Student: The target is Peptidase M15A C-terminal domain-containing protein.

Target sequence: MRKLTTNFNLSEFVLNKFAKNQAEQQRVIDSLTEDIEKSIEELAKNLQVLRDELGARITVNIGFRPKWWELLRGRSGKSQHACGKAADIVVNGFTPAQVANTIERLIAEGRMKQGGLKAYNTFVHYDIRGVRARW

Starting binder: SNLSVEEMLREAKREFKRAKRELNRKLKNSSARAKRIKDEFDMPEEHFNDLLDIVKLLRKSGKMSKKLEKAIKKDVRSMIKSLYKIMRKA

Folding the sequences together gives this model.
């Protein structure tokens, strides 16, 4: 899959580690549209800014999950992950709180796009929905 | 006193299901208030579902440490607190 930024490949957002088999994984790939790919690329550019700022590897635990995949699992299907605008991340050597604080600062500086942000003890949710969302 | 991660997730899943039914019953109208509260509920539900998926991955890959179990339990408790806060608004 194509490279989006210096440190992020499209596959890091699209390859769904929770897929039952290769056929389901292929169906996730086939769910990509031009608009979703554009959104994933924009998200990756924002995460690249974070990666450069922290100087550490970012792992995308959950990226793109199409609406049909979520609905089959009894979920609402209204997630920013369904349109390629969200990532649940871990950054090597940094706590979720440190990561979220850095994202807040970079947003305030205009270097990252405003969106949804929530730090848990196990991951950080970030999305590029364009309006401030906190929980 | 010493519930496993899986037991806590199952209990939390039941809490989210019950809360969703109650929220739908209490907020049947389409007012701006009702929509805002339902939208508030969707985010902790989404994050809980993400945590469920992450736990499955950690178990399948053999990467579940005791430190991660403790962090997951804290996150489940935090998500349940957020849930109850939302339900009080309804």
């Amino acid at each position: 899959m194509r490279k989006l930024t210096t440190n992020f490949n499209l596959s890091e957002f699209v390859l769904n580690k929770f897929a039952k088999n290769q056929a389901e994984q292929q169906r996730v790939i086939d769910s990509l549209t031009e608009d979703i790919e554009k959104s994933i690329e924009e998200l990756a550019k924002n995460l690249q800014v974070l990666r450069d700022e922290l100087g550490a590897r970012i792992t995308v635990n959950i990226g793109f999950r199409p609406k049909w995949w979520e609905l089959l699992r009894g979920r609402s299907g209204k997630s920013q992950h369904a349109c390629g605008k969200a990532a649940d991340i871990v950054v090597n050597g940094f706590t979720p709180a440190q990561v979220a604080n850095t994202i807040e600062r970079l947003i305030a500086e205009g270097r990252m796009k405003q969106g949804g942000l929530k730090a848990y003890n196990t991951f950080v949710h970030y999305d590029i929905r364009g309006v401030r969302a906190r929980w | 006193s010493n519930l496993s991660v899986e037991e806590m997730l199952r209990e939390a899943k039941r809490e989210f299901k019950r809360a969703k039914r109650e929220l739908n019953r209490k907020l049947k109208n389409s007012s701006a208030r009702a929509k805002r509260i339902k939208d508030e509920f969707d985010m902790p539900e989404e994050h809980f579902n993400d945590l469920l998926d992450i736990v499955k991955l950690l178990r399948k890959s053999g990467k579940m440490s005791k430190k991660l179990e403790k962090a997951i339990k804290k996150d489940v408790r935090s998500m349940i607190k957020s849930l109850y806060k939302i339900m009080r608004k309804a």

Tutor: All the structures and binding outcomes here are computed predictions, not measurements.

Student: With the starting binder as the baseline, what does M43L+D53A+D75M do?

Tutor: Binder M43 rests on target W135, while D53 touches target F18 and pairs with target R75. Binder D75 lies against target Y120 and N121 and hydrogen-bonds to N121 and T122, including their backbone. Computed binding drops sharply, and no reliable pose emerges. Removing both carboxylates probably costs important polar contacts.

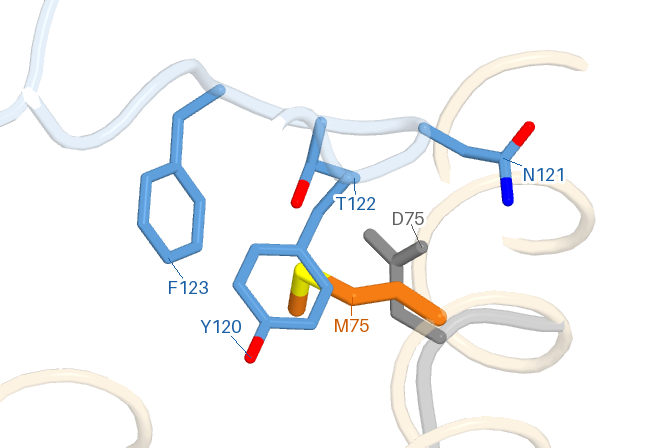
D75M is laid onto the baseline pose, with the old side chain gray, the new one orange and target Y120, N121, T122 and F123 blue. These views use one predicted model apiece and draw its polar contacts as dashes; only those that persist from model to model count as bonds in the text.

Student: What about D42F+D75S?

Tutor: Binder D42 forms a salt bridge with target K78, and D75 holds the target's N121 loop. This mutant is far inferior by the score. Its placement is uncertain, but serine may be too short to replace aspartate's hydrogen bonds, and phenylalanine cannot form a salt bridge.

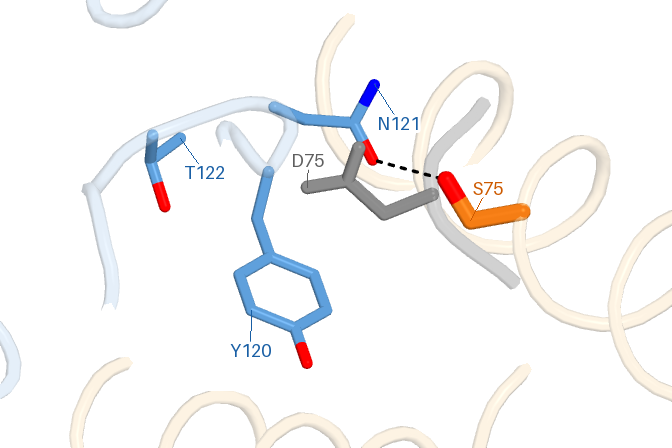
D75S is shown with target Y120, N121 and T122.

Student: And N49Q+D75M+M79F?

Tutor: Binder N49 leans on target R75, while D75 and M79 both meet target Y120. Predicted binding is greatly reduced, with no dependable pose to inspect. The loss of D75 is the common thread so far, though never in isolation.

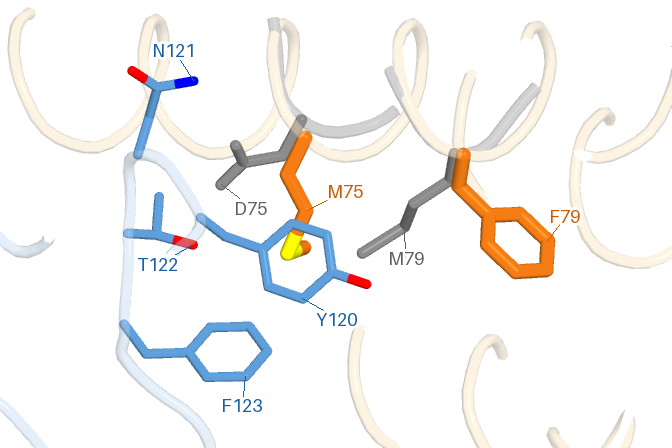
D75M+M79F is overlaid on the baseline pose beside target Y120, N121, T122 and F123.

Student: How does M43W+A71S+D75W fare?

Tutor: Binder M43 contacts target W135, and A71 and D75 both meet target N121. Computed binding goes down. In a shifted pose, W43 still reaches target W135 and S71 hydrogen-bonds to target N121, but W75 only lies against target Y120. Aromatic contact seems a poor substitute for aspartate's hydrogen bonds.

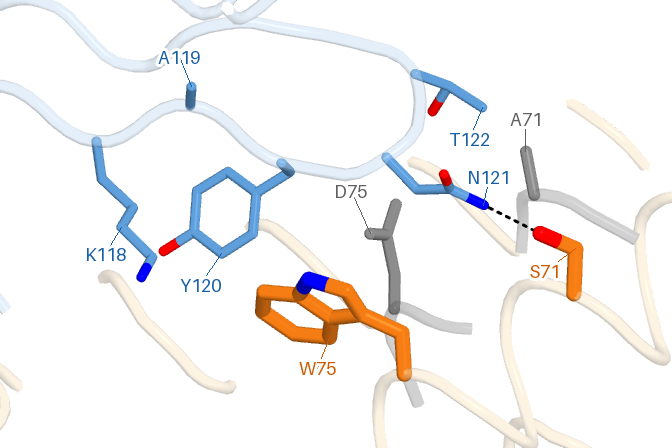
A71S+D75W appears beside the target stretch from K118 to T122.

Student: What happens with E46D+L52K?

Tutor: Binder E46 hydrogen-bonds to target S79, while L52 has no regular partner on the target. The pair is predicted to impair binding. D46 bonds to target S76 instead, and K52 stays out of contact. The shorter acid may fit less well, or lysine may disturb the binder's own packing.

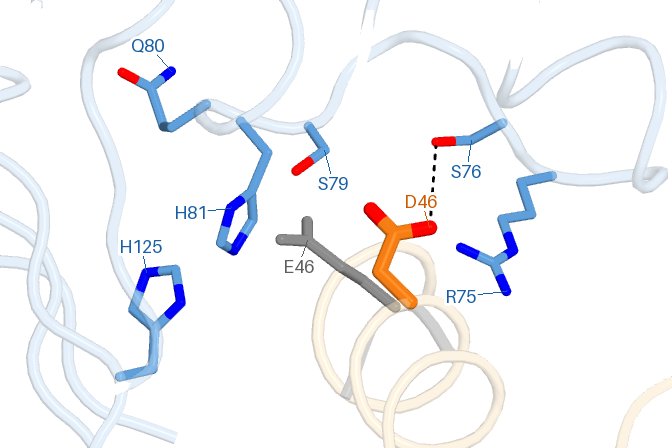
E46D is shown near target R75, S76, S79 and H81.

Student: And D50V+I54M?

Tutor: Binder D50 touches target I62 and pairs with R65, close to the target's acidic D88. Binder I54 sits on target I62 and F123. Predicted binding falls steeply. V50 touches target I62, D88 and F123 but has no salt bridge, and M54 moves to target N61. Relieving the repulsion from D88 apparently cannot repay those losses.

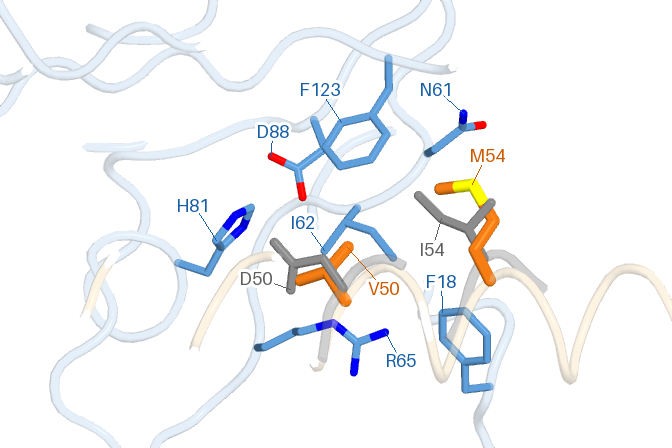
D50V+I54M is shown among target N61, I62, R65, D88 and F123.

Student: What does D75T+M79K do?

Tutor: Binder D75 bonds to target N121 and T122, and M79 covers target Y120. The mutant is much inferior by the score. The binder shifts, with T75 bonding only to target N121 and K79 grazing target W135. Both the polar and the nonpolar hold on this loop probably suffer.

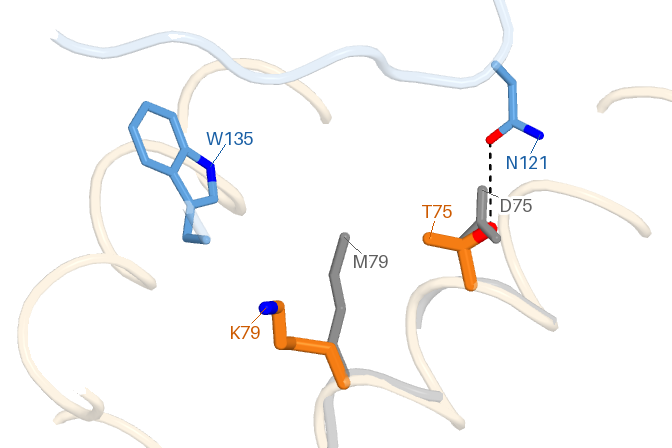
D75T+M79K is shown with target N121 and W135, the old binder laid onto the new pose.

Student: How about I54W+L57V+D75Q?

Tutor: Binder I54 meets target I62 and F123, L57 meets target K17 and F18, and D75 grips the N121 loop. Computed binding goes far down. The pose moves: W54 engages target T122 and F123, V57 keeps only F18, and Q75 merely brushes the loop. Tryptophan's bulk may displace a binder already missing its D75 hydrogen bonds.

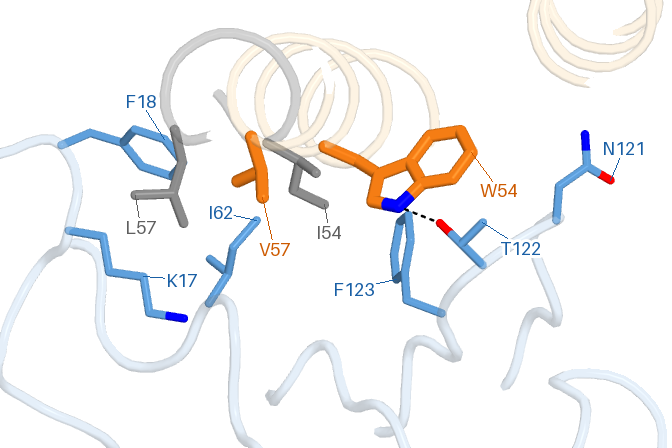
I54W+L57V appears with target K17, F18, I62, T122 and F123.

Student: And D42L+E46V+L51P?

Tutor: Binder D42 pairs with target K78, E46 bonds to target S79, and L51 skims target T122 and F123. These changes are predicted to impair binding severely, leaving no trustworthy pose. Two polar side chains disappear, and proline, which lacks a backbone amide hydrogen, may distort the binder's second helix.

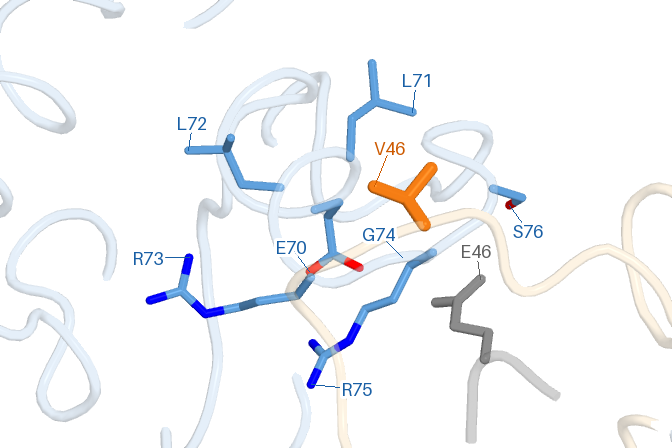
E46V is laid onto the baseline pose near the target stretch from E70 to S76.

Student: What comes of D42S+D50S+D53P?

Tutor: These binder aspartates pair with target K78, R65 and R75, respectively. Predicted binding is heavily reduced, and the binder cannot be placed with confidence. Stripping acids from a helix facing basic residues is a plausible cause, as is the proline.

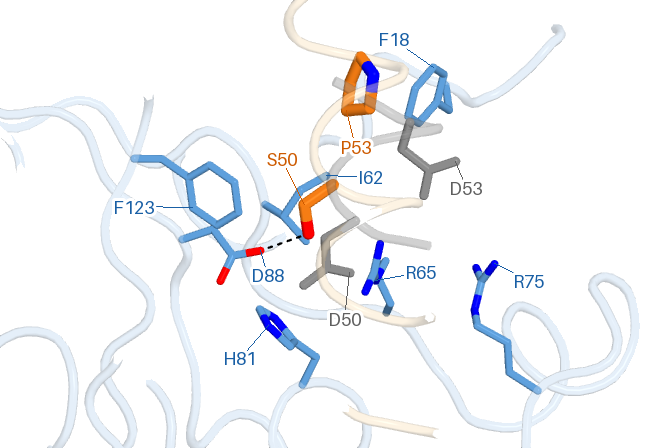
D50S+D53P is shown with target F18, I62, R65 and R75.

Student: What about E46D+D53P?

Tutor: Binder E46 bonds to target S79, and D53 engages target F18 and R75. Computed binding plunges. D46 ends up near the like charge of target E70, P53 has no lasting contact, and binder I54 leaves target I62 and F123. The drop exceeds that of E46D+L52K, suggesting that D53P adds damage through lost charge or a bent helix.

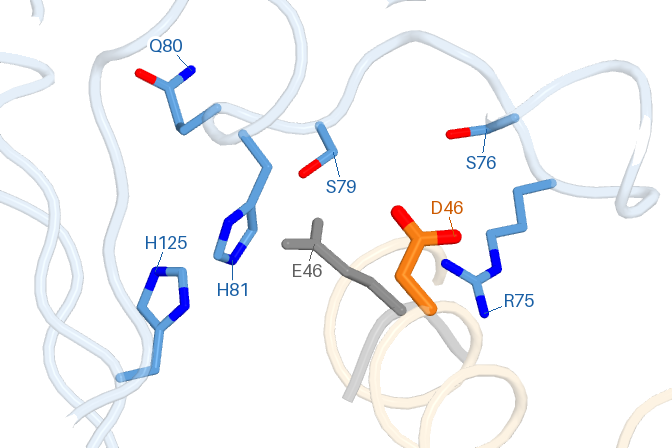
E46D appears beside target R75, S76, S79 and H81.

Student: How does D50N+I72Q compare?

Tutor: Binder D50 pairs with target R65, and I72 only grazes target T122. This mutant is inferior by the score. N50 keeps target I62 and hydrogen-bonds to R65 and D88, while Q72 settles against target T122. Along with the valine mutant, this hints that position 50 benefits from its charge, although neither change comes alone.

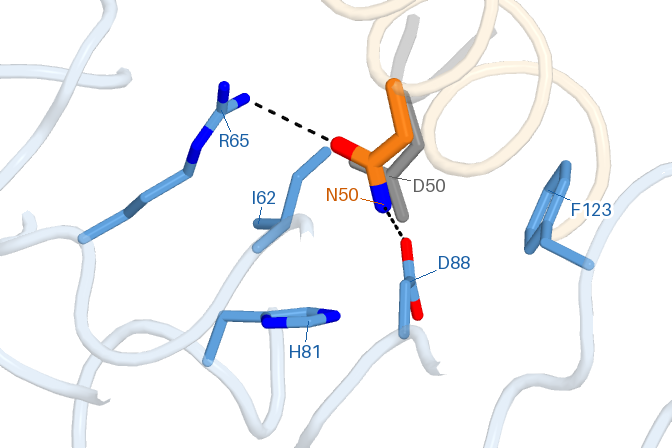
D50N is shown among target I62, R65, H81 and D88.

Student: And N49E+L51N?

Tutor: Binder N49 rests against target R75, and L51 lightly touches target T122 and F123. Predicted binding is reduced. E49 still touches target R75 without forming a salt bridge, N51 has no steady partner, and binder I54 loses target I62. A polar residue at 51 may unsettle the neighboring nonpolar packing.

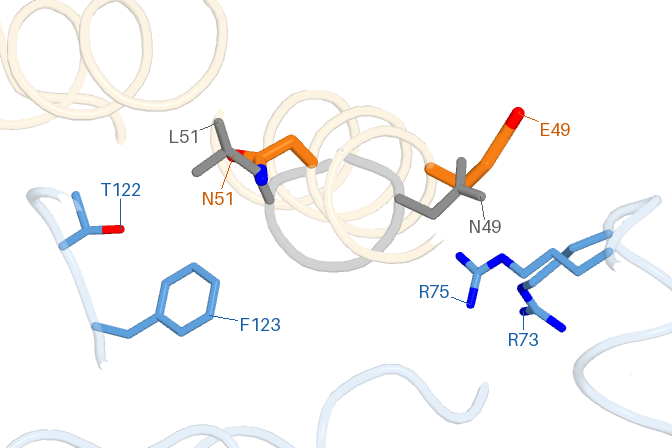
N49E+L51N appears with target R73, R75, T122 and F123.

Student: What does L57M+S82D do?

Tutor: Binder L57 lies on target K17 and F18, while S82 makes no regular contact. Computed binding goes up, and this mutant becomes the baseline. M57 touches target K17 and N61, D82 just reaches target K118, and binder D50 gains a hydrogen bond to target H81. Methionine's flexibility or the new acid near a lysine could be responsible.

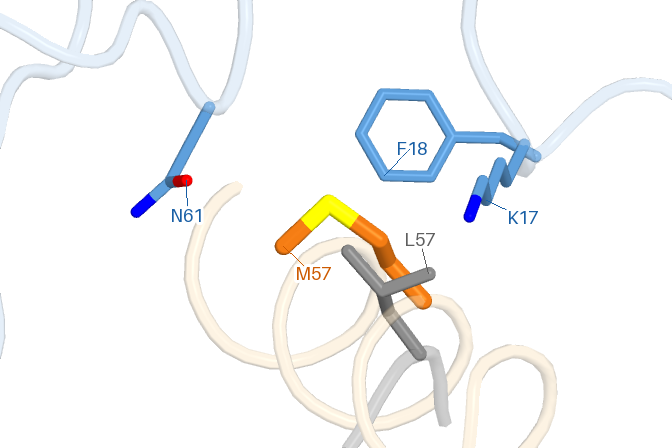
L57M is shown with target K17, F18 and N61.

Student: From that baseline, what about E46S+D53E+D75N?

Tutor: Binder E46 bonds to target S79, and D75 to target N121 and T122. Binder D53 now touches target F18 and W69 and pairs with both R65 and R75. The mutant is predicted to impair binding greatly, and no pose is convincing. D53E and D75N look conservative, so exact reach and charge may matter, though E46S could contribute.

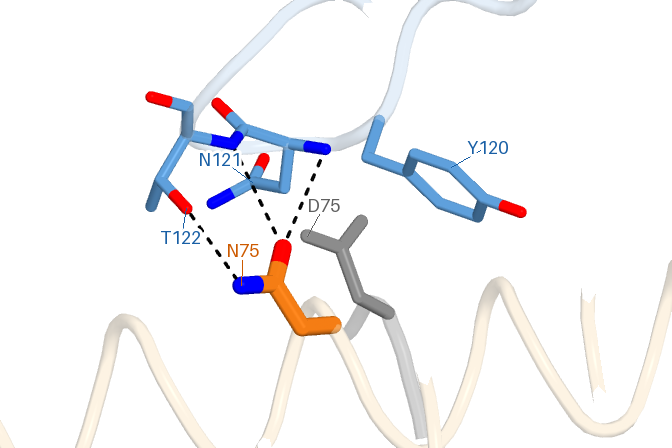
D75N appears beside target Y120, N121 and T122.

Student: And S30D+P44T+I80L?

Tutor: None of these binder residues consistently touches the target. Predicted binding is essentially unchanged, so the baseline stays. The replacements make no steady contact either, which probably explains why they are tolerated.

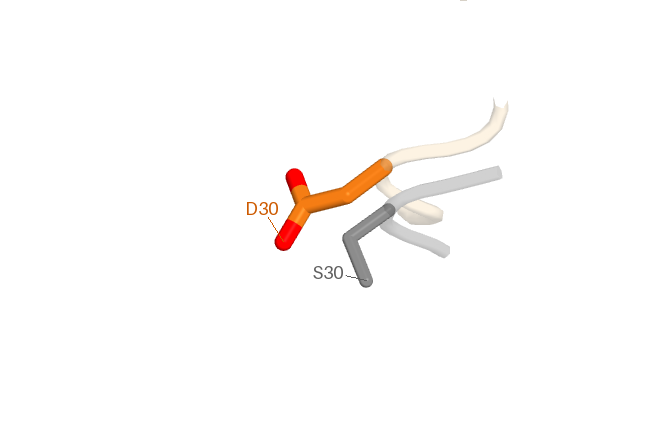
S30D is shown with no target residue near enough to draw.

Student: How does E40L+P44T+E46N fare?

Tutor: Of these binder residues, only E46 has a regular partner, target S79. Computed binding goes down. L40 skims target W135, T44 stays clear, and N46 touches target S79 without hydrogen-bonding. Binder K60 also loses its bond to the backbone of target K17. Those missing bonds may account for the decline.

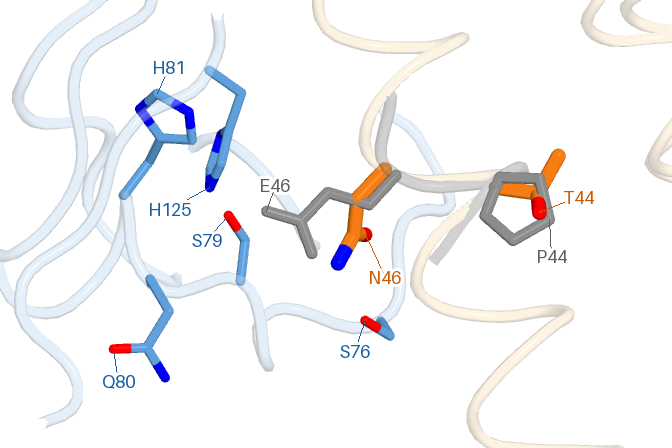
P44T+E46N is shown near target S76, S79, Q80 and H81.

Student: What about P44T+E46N+H47S?

Tutor: Binder P44 has no steady partner and E46 bonds to target S79. Binder H47 nestles among target K118, Y120, H125 and W135, hydrogen-bonding to Y120. This mutant is superior by the score and becomes the baseline. T44 grazes target W135, N46 touches S79, and S47 keeps the bond to Y120, while binder D82 gains a salt bridge with target K118. The smaller serine may give that lysine room. Comparison with the previous mutant points toward H47S, but the absence of E40L could also matter.

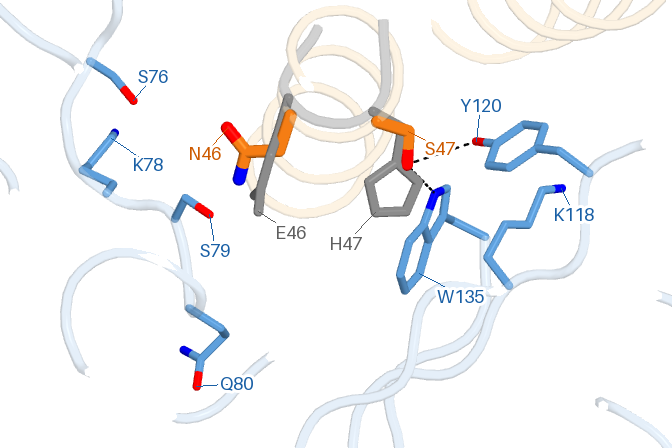
E46N+H47S appears with target S79, K118, Y120 and W135.

Student: Which design is best overall?

Tutor: The one carrying P44T+E46N+H47S+L57M+S82D. Its predicted binding is far better than the starting binder's, and its interface is confidently modelled.

Final binder: SNLSVEEMLREAKREFKRAKRELNRKLKNSSARAKRIKDEFDMTENSFNDLLDIVKMLRKSGKMSKKLEKAIKKDVRSMIKDLYKIMRKA

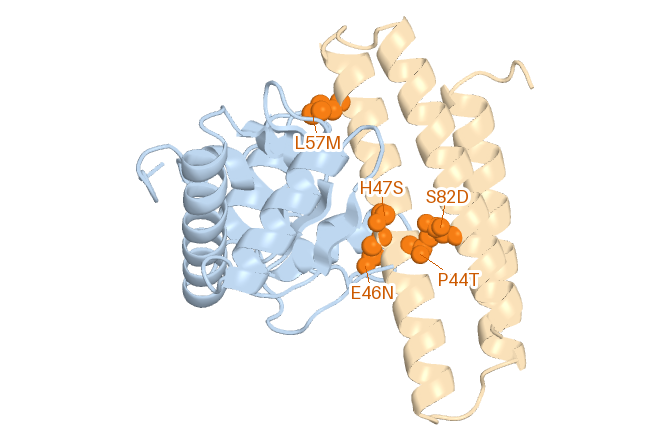
The whole final complex shows the target in pale blue and the binder in pale orange, with side chains that differ from the start as orange spheres.

Student: So what does this target want from a binder?

Tutor: The predictions favor acids facing its basic residues: binder D42 with target K78, D50 with R65, D53 with R65 and R75, and D82 with K118. They especially favor binder D75, which hydrogen-bonds to target N121 and T122. Every mutant replacing it has lower computed binding, although each carries other changes too.

Around those sites, they favor nonpolar side chains: binder M43 on target W135, I54 on I62 and F123, M57 on K17 and N61, and M79 on Y120. A small hydrogen-bonding residue at binder position 47 appears to suit target Y120, at least alongside T44, N46 and D82. The predictions argue against prolines in the middle of the second helix, neutralizing D50 or D53, enlarging I54, or assuming that a similar side chain can stand in for D75.